The target was an NTF2 domain-containing protein from Acytosteliaceae: MFNITSTTSTNGKDKDKEEANFKKQMDNVYLTSQTAEAFVKDNYYNFLDNDRSKLLRLYKENSMVLWNGTELRGLEKIEGLYRELPPTVHKVECYDAQYILGTNQQVTSMMITVSGKVTLAGQVTHQFQQTLVLTKDPVNQNFYLGNDCMRLTSTCT

The starting design was a 90-residue minibinder: PSPDEIRRMKFLEFKAKVYEYWDLPTQTKRDLIQQLFKILAEEEPSKHLMLAQFFKKFLKEKGVKLPKKVQEILDDYIKRLEEFERALAQ

The two are predicted to dock like this:
Amino acid sequence: MFNITSTTSTNGKDKDKEEANFKKQMDNVYLTSQTAEAFVKDNYYNFLDNDRSKLLRLYKENSMVLWNGTELRGLEKIEGLYRELPPTVHKVECYDAQYILGTNQQVTSMMITVSGKVTLAGQVTHQFQQTLVLTKDPVNQNFYLGNDCMRLTSTCT
Amino acid sequence: PSPDEIRRMKFLEFKAKVYEYWDLPTQTKRDLIQQLFKILAEEEPSKHLMLAQFFKKFLKEKGVKLPKKVQEILDDYIKRLEEFERALAQ
């Protein structure tokens, strides 16, 4: 392990402050990435493809879905979408996540972008892009799916 | 070129080399490296060696292992910065 003594900046208090700030920035990214990875890989698409009743538990009455251009607000409309939607099989190819800070610099949301392919009814495979916004519930401090925007991109050309 | 211009050139070379082998299977590894690049771009070039060493320490503390080639690129970047800073101190 190399000591950076060659820079001759020896104020231990300043270096410790620099390291603490660096770790804070890295920890925020690390936690966001770990949360997004679990949500995408273990929850959202697994539920959507295999158990939509569990998927519906991710939403609240103030949730909004924009499904391939059709806006659906609230649990009744969102349930209706997933009841009518044909069986899906998703193959996630990449995803990214970014936390969103509120007015007091606390994390209030996490935006997740996903791209890949989805096969509908075992017949037609489309490329898709999706934006998922996990929103912190101020009452219980848990995250729920506040916004869900999906676009079948292979049909946009 | 000034010392800061040389440090900036070494950072850009490091970034380019990592992108040449950009095959990171998990978002966590990808996002951590992207955050390092952001910090290096935003901070004074004179801090680049220190920040790269903080990153290496952070990865060790979290148990995050980079792909072998990317780890070699990071280690080489740090080594070349150490050589440069040592030469400047003489």

The site ran along a helical stretch of the target, from charged Lys15, Glu18 and Glu19, past hydrophobic Phe22, Met26, Val29 and Tyr30, to Ser33, Gln34 and Glu37, with strand residues Tyr95 and Asp96 alongside. The binder covered it with its second and third helices. All structures and binding effects here were computed, not measured.

The first step changed binder Leu12 to Glu, Met50 to Arg and Phe54 to Met. Leu12, in helix 1, made no lasting target contact. In helix 3, Met50 lay against target Ile4, Lys15 and Glu18, and Phe54 against Lys15, Glu18, Glu19 and Phe22. From what the model said, the trio likely enhanced binding greatly, and it was carried forward. Arg50 formed a salt bridge with target Glu19 and a hydrogen bond to the Lys15 backbone, Met54 touched Glu19 and Phe22, and Glu12 stayed out of contact. A positive charge beside acidic residues plausibly helped, though no mutation was tested alone.

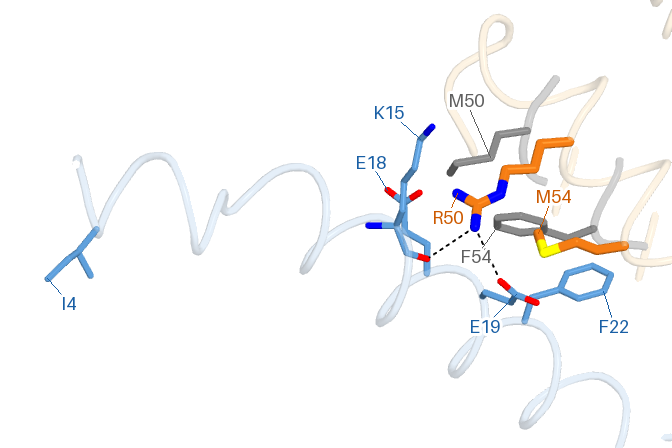
Met50 to Arg and Phe54 to Met, with old side chains gray, new ones orange, and target Ile4, Lys15, Glu18, Glu19 and Phe22 blue. Throughout, dashed lines are the polar contacts of just the one model drawn; the text goes by what most predictions agree on, which may be fewer bonds.

The next step changed binder Arg30 to Ser, Lys47 to Arg and Arg50 to Trp. Arg30 had no steady partner, while Lys47 paired with target Glu18 and Arg50 with Glu19. With these in place, predicted binding fell sharply, and they were dropped. Ser30 made no contact and Arg47 kept the salt bridge, but Trp50 merely leaned on both glutamates. The lost charge pair at position 50 was a likely contributor.

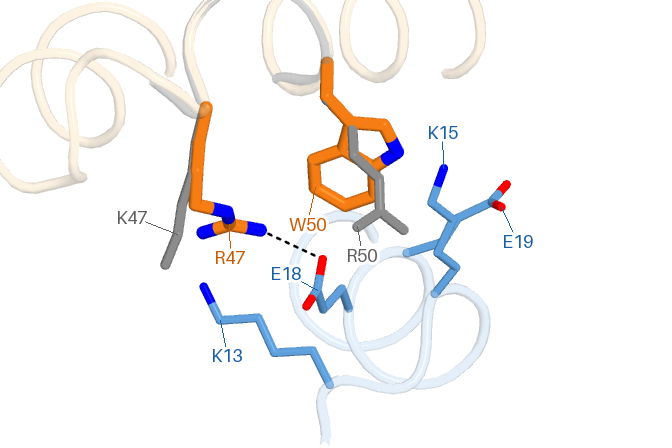
Arg50 to Trp and Lys47 to Arg, with target Lys13, Lys15, Glu18 and Glu19.

Binder Gln53 to Arg altered a helix 3 residue with no steady target contact. What it did, basically, was reduce predicted binding severely, so Gln53 stayed. Arg53 found no partner either, and the contacts did not explain the result.

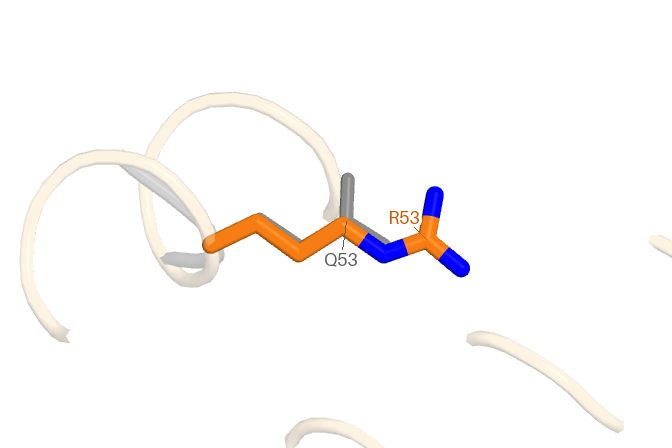
Gln53 to Arg, with no target residue near enough to draw.

Binder Thr28 to Ile came next, in helix 2, where the threonine had rested on target Tyr30 and Ser33 and hydrogen-bonded to Gln34. The binder bearing Ile28 was predicted to engage the target more tightly than the running best did, and took its place. Ile28 gave up that hydrogen bond but packed against all three residues and Glu37, while binder Gln27 gained a bond to the target's Tyr95 backbone. Broader nonpolar contact apparently outweighed the hydroxyl.

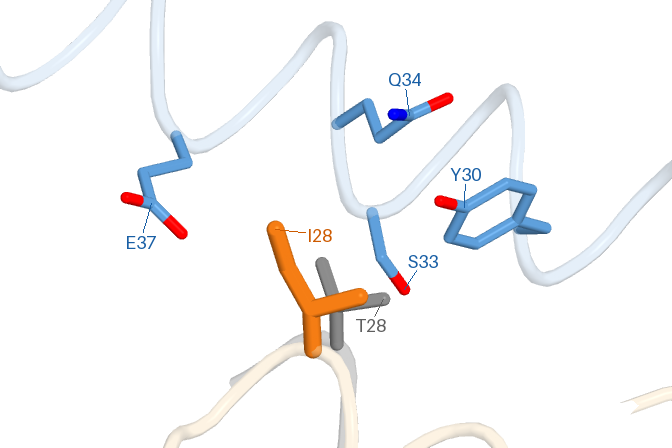
Thr28 to Ile, with target Tyr30, Ser33, Gln34 and Glu37.

The fifth step changed binder Met54 to Val, Phe58 to Tyr and Lys62 to Tyr. Met54 had touched target Glu19 and Phe22, Phe58 had covered Met26 and Asp27, and Lys62 had paired with Asp27 and lain against Tyr30. Modelled binding with this set worsened greatly, and it was discarded. Val54 kept the same neighbours, and both tyrosines hydrogen-bonded to target Asp27, among other contacts. These neutral bonds may have been poor compensation for the lost salt bridge.

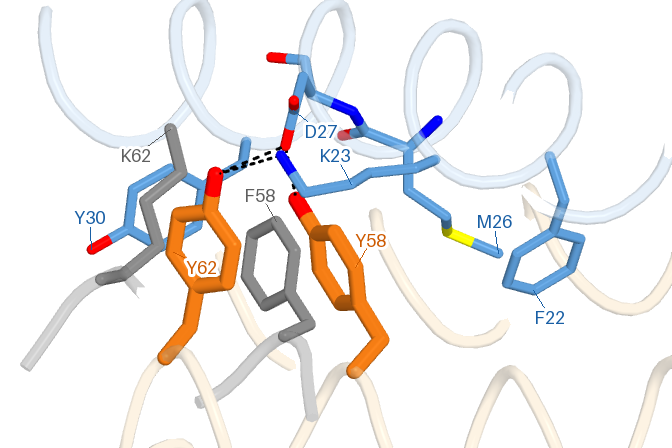
Phe58 to Tyr and Lys62 to Tyr, with target Phe22, Lys23, Met26, Asp27 and Tyr30.

Binder Phe55 to Tyr added a hydroxyl to a helix 3 ring that sat on target Phe22 and Met26. According to the model, this likely diminished binding a great deal, and Phe55 was retained. Tyr55 touched the same two residues, although contacts shifted elsewhere. A polar group may have been costly to bury against this hydrophobic patch.

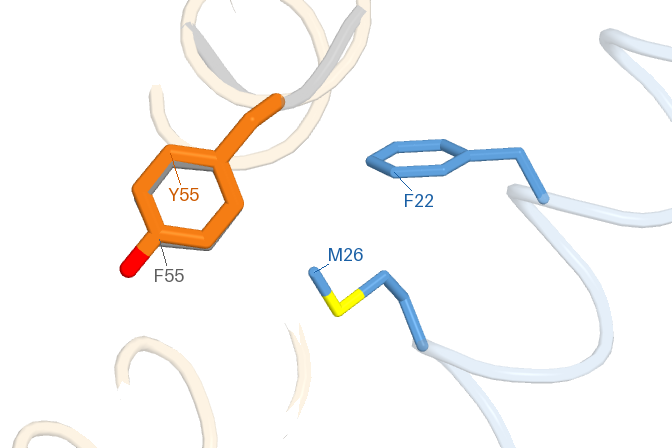
Phe55 to Tyr, with target Phe22 and Met26.

Binder Arg50 to Gln replaced a side chain that, in the running best, bridged both target Glu18 and Glu19 and bonded to the Lys15 backbone. With glutamine in place, computed binding fell steeply, so arginine stayed. Gln50 offered only a hydrogen bond to Glu18. This lone mutation suggested that polarity was not enough, and that arginine's charge and reach mattered.

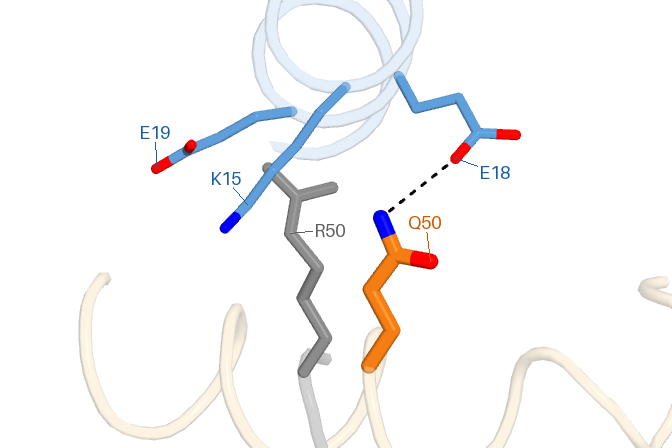
Arg50 to Gln, with target Lys15, Glu18 and Glu19.

In helix 2, binder Gln27 to Phe changed the residue that lay against target Tyr95 and bonded to its backbone. Its effect, basically, was to cut predicted binding heavily, and it was not kept. Phe27 only grazed target Tyr95 and Asp96. The ring could not supply the amide's hydrogen bond and seemingly found little packing in return.

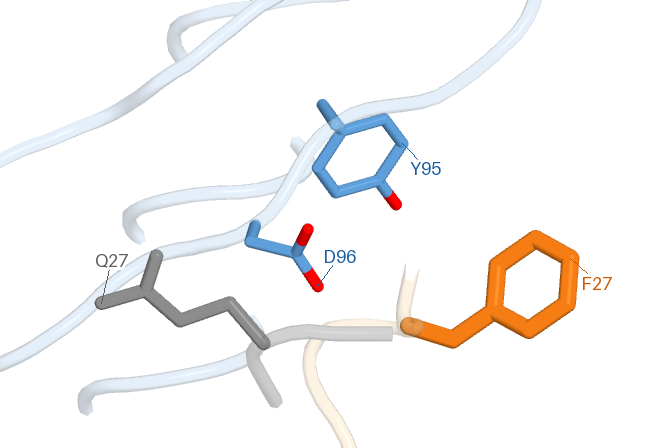
Gln27 to Phe, with target Tyr95 and Asp96.

The ninth step combined binder Asp31 to Arg, Arg50 to Glu and Phe58 to Tyr. Asp31, in helix 2, had hydrogen-bonded to target Ser33, Arg50 had held the two glutamates, and Phe58 had covered Met26 and Asp27. This binder was expected to engage the target far less tightly than the running best, which stood. Arg31 scarcely reached the target, Glu50 sat near target Glu18, and Tyr58 bonded to Asp27. Charge repulsion and the lost Ser33 bond could both have contributed.

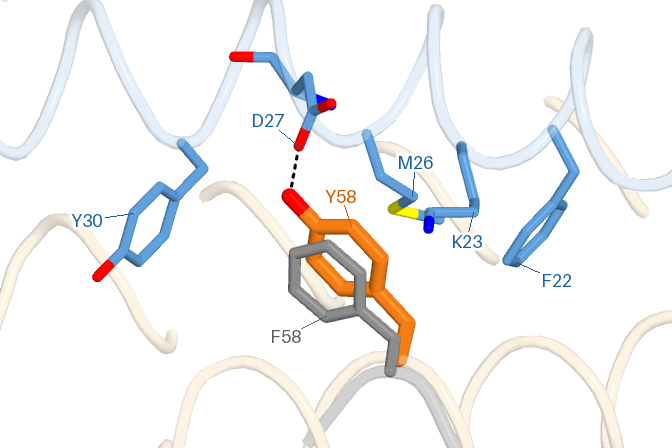
Phe58 to Tyr, with target Phe22, Lys23, Met26, Asp27 and Tyr30.

Binder Phe58 to His then changed only the ring over target Met26 and Asp27. Predicted binding with histidine worsened markedly, and Phe58 remained. His58 touched target Met26 and hydrogen-bonded to Tyr30, while binder Ile28 and Asp31 lost some packing. The smaller, more polar ring probably covered this surface less well.

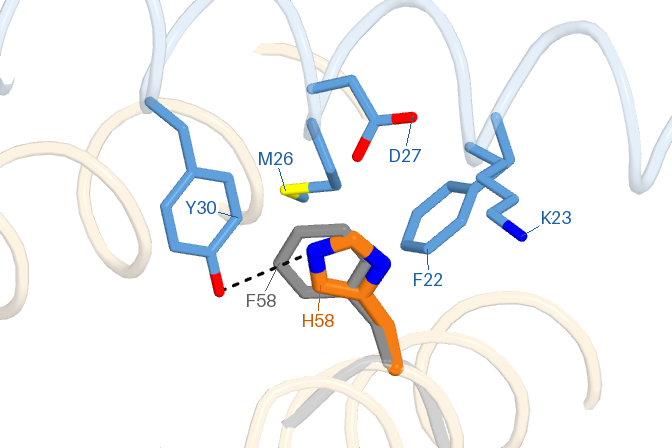
Phe58 to His, with target Phe22, Lys23, Met26, Asp27 and Tyr30.

Another step changed binder Ile28 to Ser, Arg50 to Tyr and Lys57 to Arg. Ile28 had contacted target Tyr30, Ser33, Gln34 and Glu37, Arg50 had paired with both glutamates, and Lys57 with Glu19. By the model's account, these mutations likely weakened binding greatly, and none was kept. Ser28 only brushed target Ser33, Tyr50 rested on Glu18, and Arg57 hardly met Glu19. Packing and salt bridges vanished together, so the cost may have been shared.

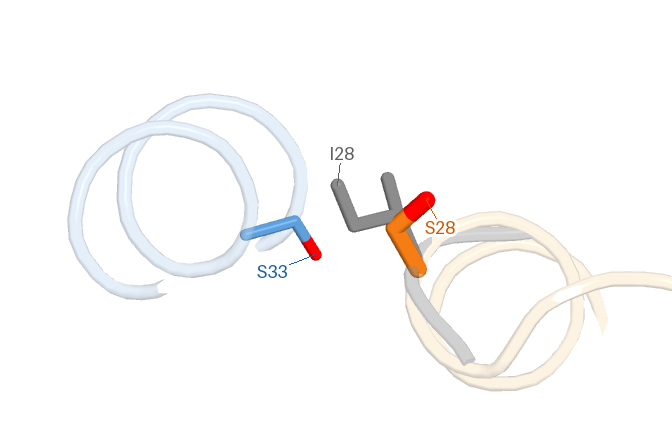
Ile28 to Ser, with target Ser33.

Binder Asp31 to Trp replaced the small side chain bonded to target Ser33. With tryptophan in place, modelled binding fell far, so Asp31 stayed. Trp31 spread across target Ser33, Ala36, Tyr95, Asp96 and Ala97, but the hydrogen bond was gone, and binder Ile28 lost touch with target Glu37. Wider contact apparently could not replace a compact polar fit.

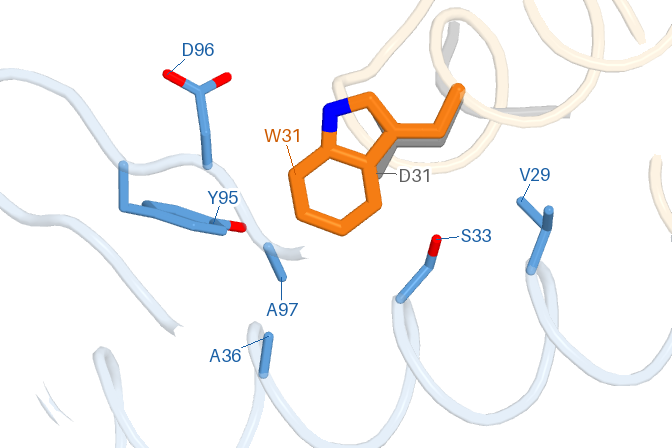
Asp31 to Trp, with target Val29, Ser33, Ala36, Tyr95, Asp96 and Ala97.

Binder Phe55 to Ile revisited the ring on target Phe22 and Met26. What this did, in essence, was reduce expected binding sharply, and it was set aside. Ile55 still touched both residues. Since tyrosine had also fared badly, the patch seemed to favor a side chain both aromatic and nonpolar.

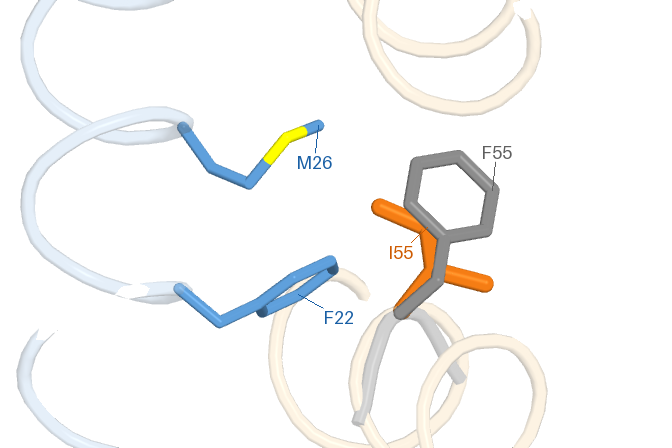
Phe55 to Ile, with target Phe22 and Met26.

The following step changed binder Arg7 to Tyr, Arg50 to Glu and Gln53 to Lys. Of these, only Arg50 had steady contacts, with target Lys15, Glu18 and Glu19. The resulting binder was predicted to hold the target much less tightly than the running best did, and was dropped. Tyr7, in helix 1, and Lys53 found no partners, while Glu50 again faced target Glu18. Trading attraction for repulsion was a likely cause, although position 53 had also been sensitive alone.

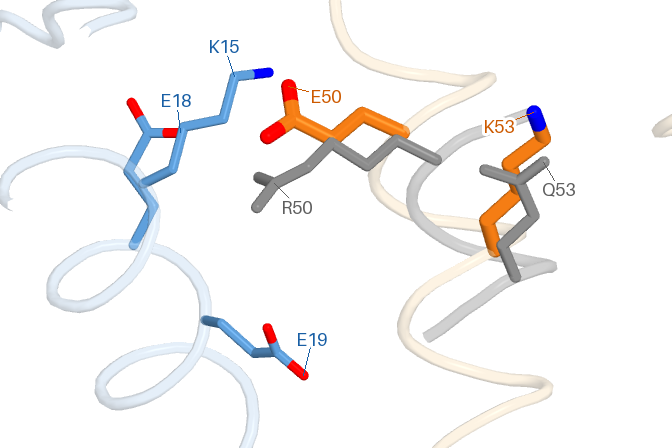
Arg50 to Glu and Gln53 to Lys, with target Lys15, Glu18 and Glu19.

Binder Gln27 to Tyr, Gln35 to His and Phe58 to Ile came together. Gln27 had bonded to the target's Tyr95 backbone, Gln35 in helix 2 had bonded to Gln25 and touched Met26 and Val29, and Phe58 had covered Met26 and Asp27. Computed binding with these worsened greatly, and the running best stood. Tyr27 lost the backbone bond, His35 kept its partners, and Ile58 lay against target Phe22, Lys23 and Met26. The missing bond and the missing ring at position 58 were both plausible causes.

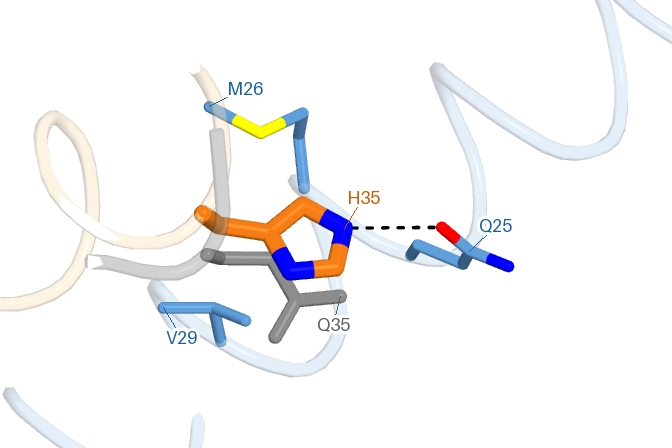
Gln35 to His, with target Gln25, Met26 and Val29.

The best design overall, predicted to bind far better than the start through a confidently modelled interface, carried Leu12 to Glu, Thr28 to Ile, Met50 to Arg and Phe54 to Met: PSPDEIRRMKFEEFKAKVYEYWDLPTQIKRDLIQQLFKILAEEEPSKHLRLAQMFKKFLKEKGVKLPKKVQEILDDYIKRLEEFERALAQ

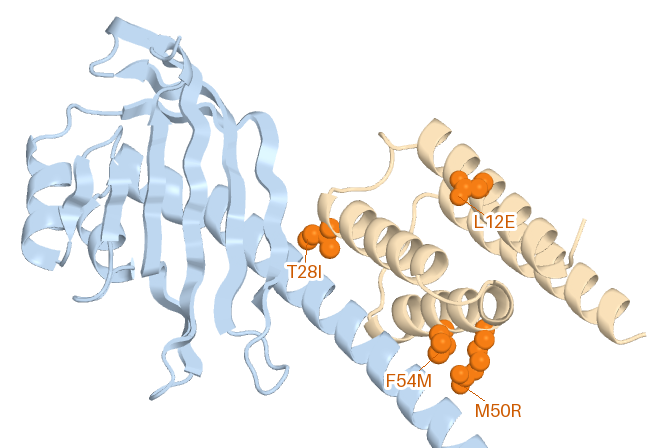
The final complex, with the target pale blue, the binder pale orange and the mutated side chains as orange spheres.

The predictions favored a nonpolar centre flanked by matched charges. Binder Leu32, Leu36, Ile39, Leu51, Met54, Phe55 and Phe58 covered the target's Phe22, Met26, Val29 and Tyr30, with phenylalanine the best residue tried at 55 and 58. Positive Lys47, Arg50 and Lys57 on the binder met target Glu18 and Glu19, with the clearest evidence for Arg50, while binder Glu61 and Lys62 paired with target Lys23 and Asp27. Along helix 2, the models favored hydrophobic Ile28 among the hydrogen-bonding Gln27, Asp31 and Gln35. They disfavored neutral or acidic residues at binder position 50, polar rings at 55 and 58, isoleucine at 55, bulky aromatics at 27 and 31 and, for no evident reason, arginine at 53.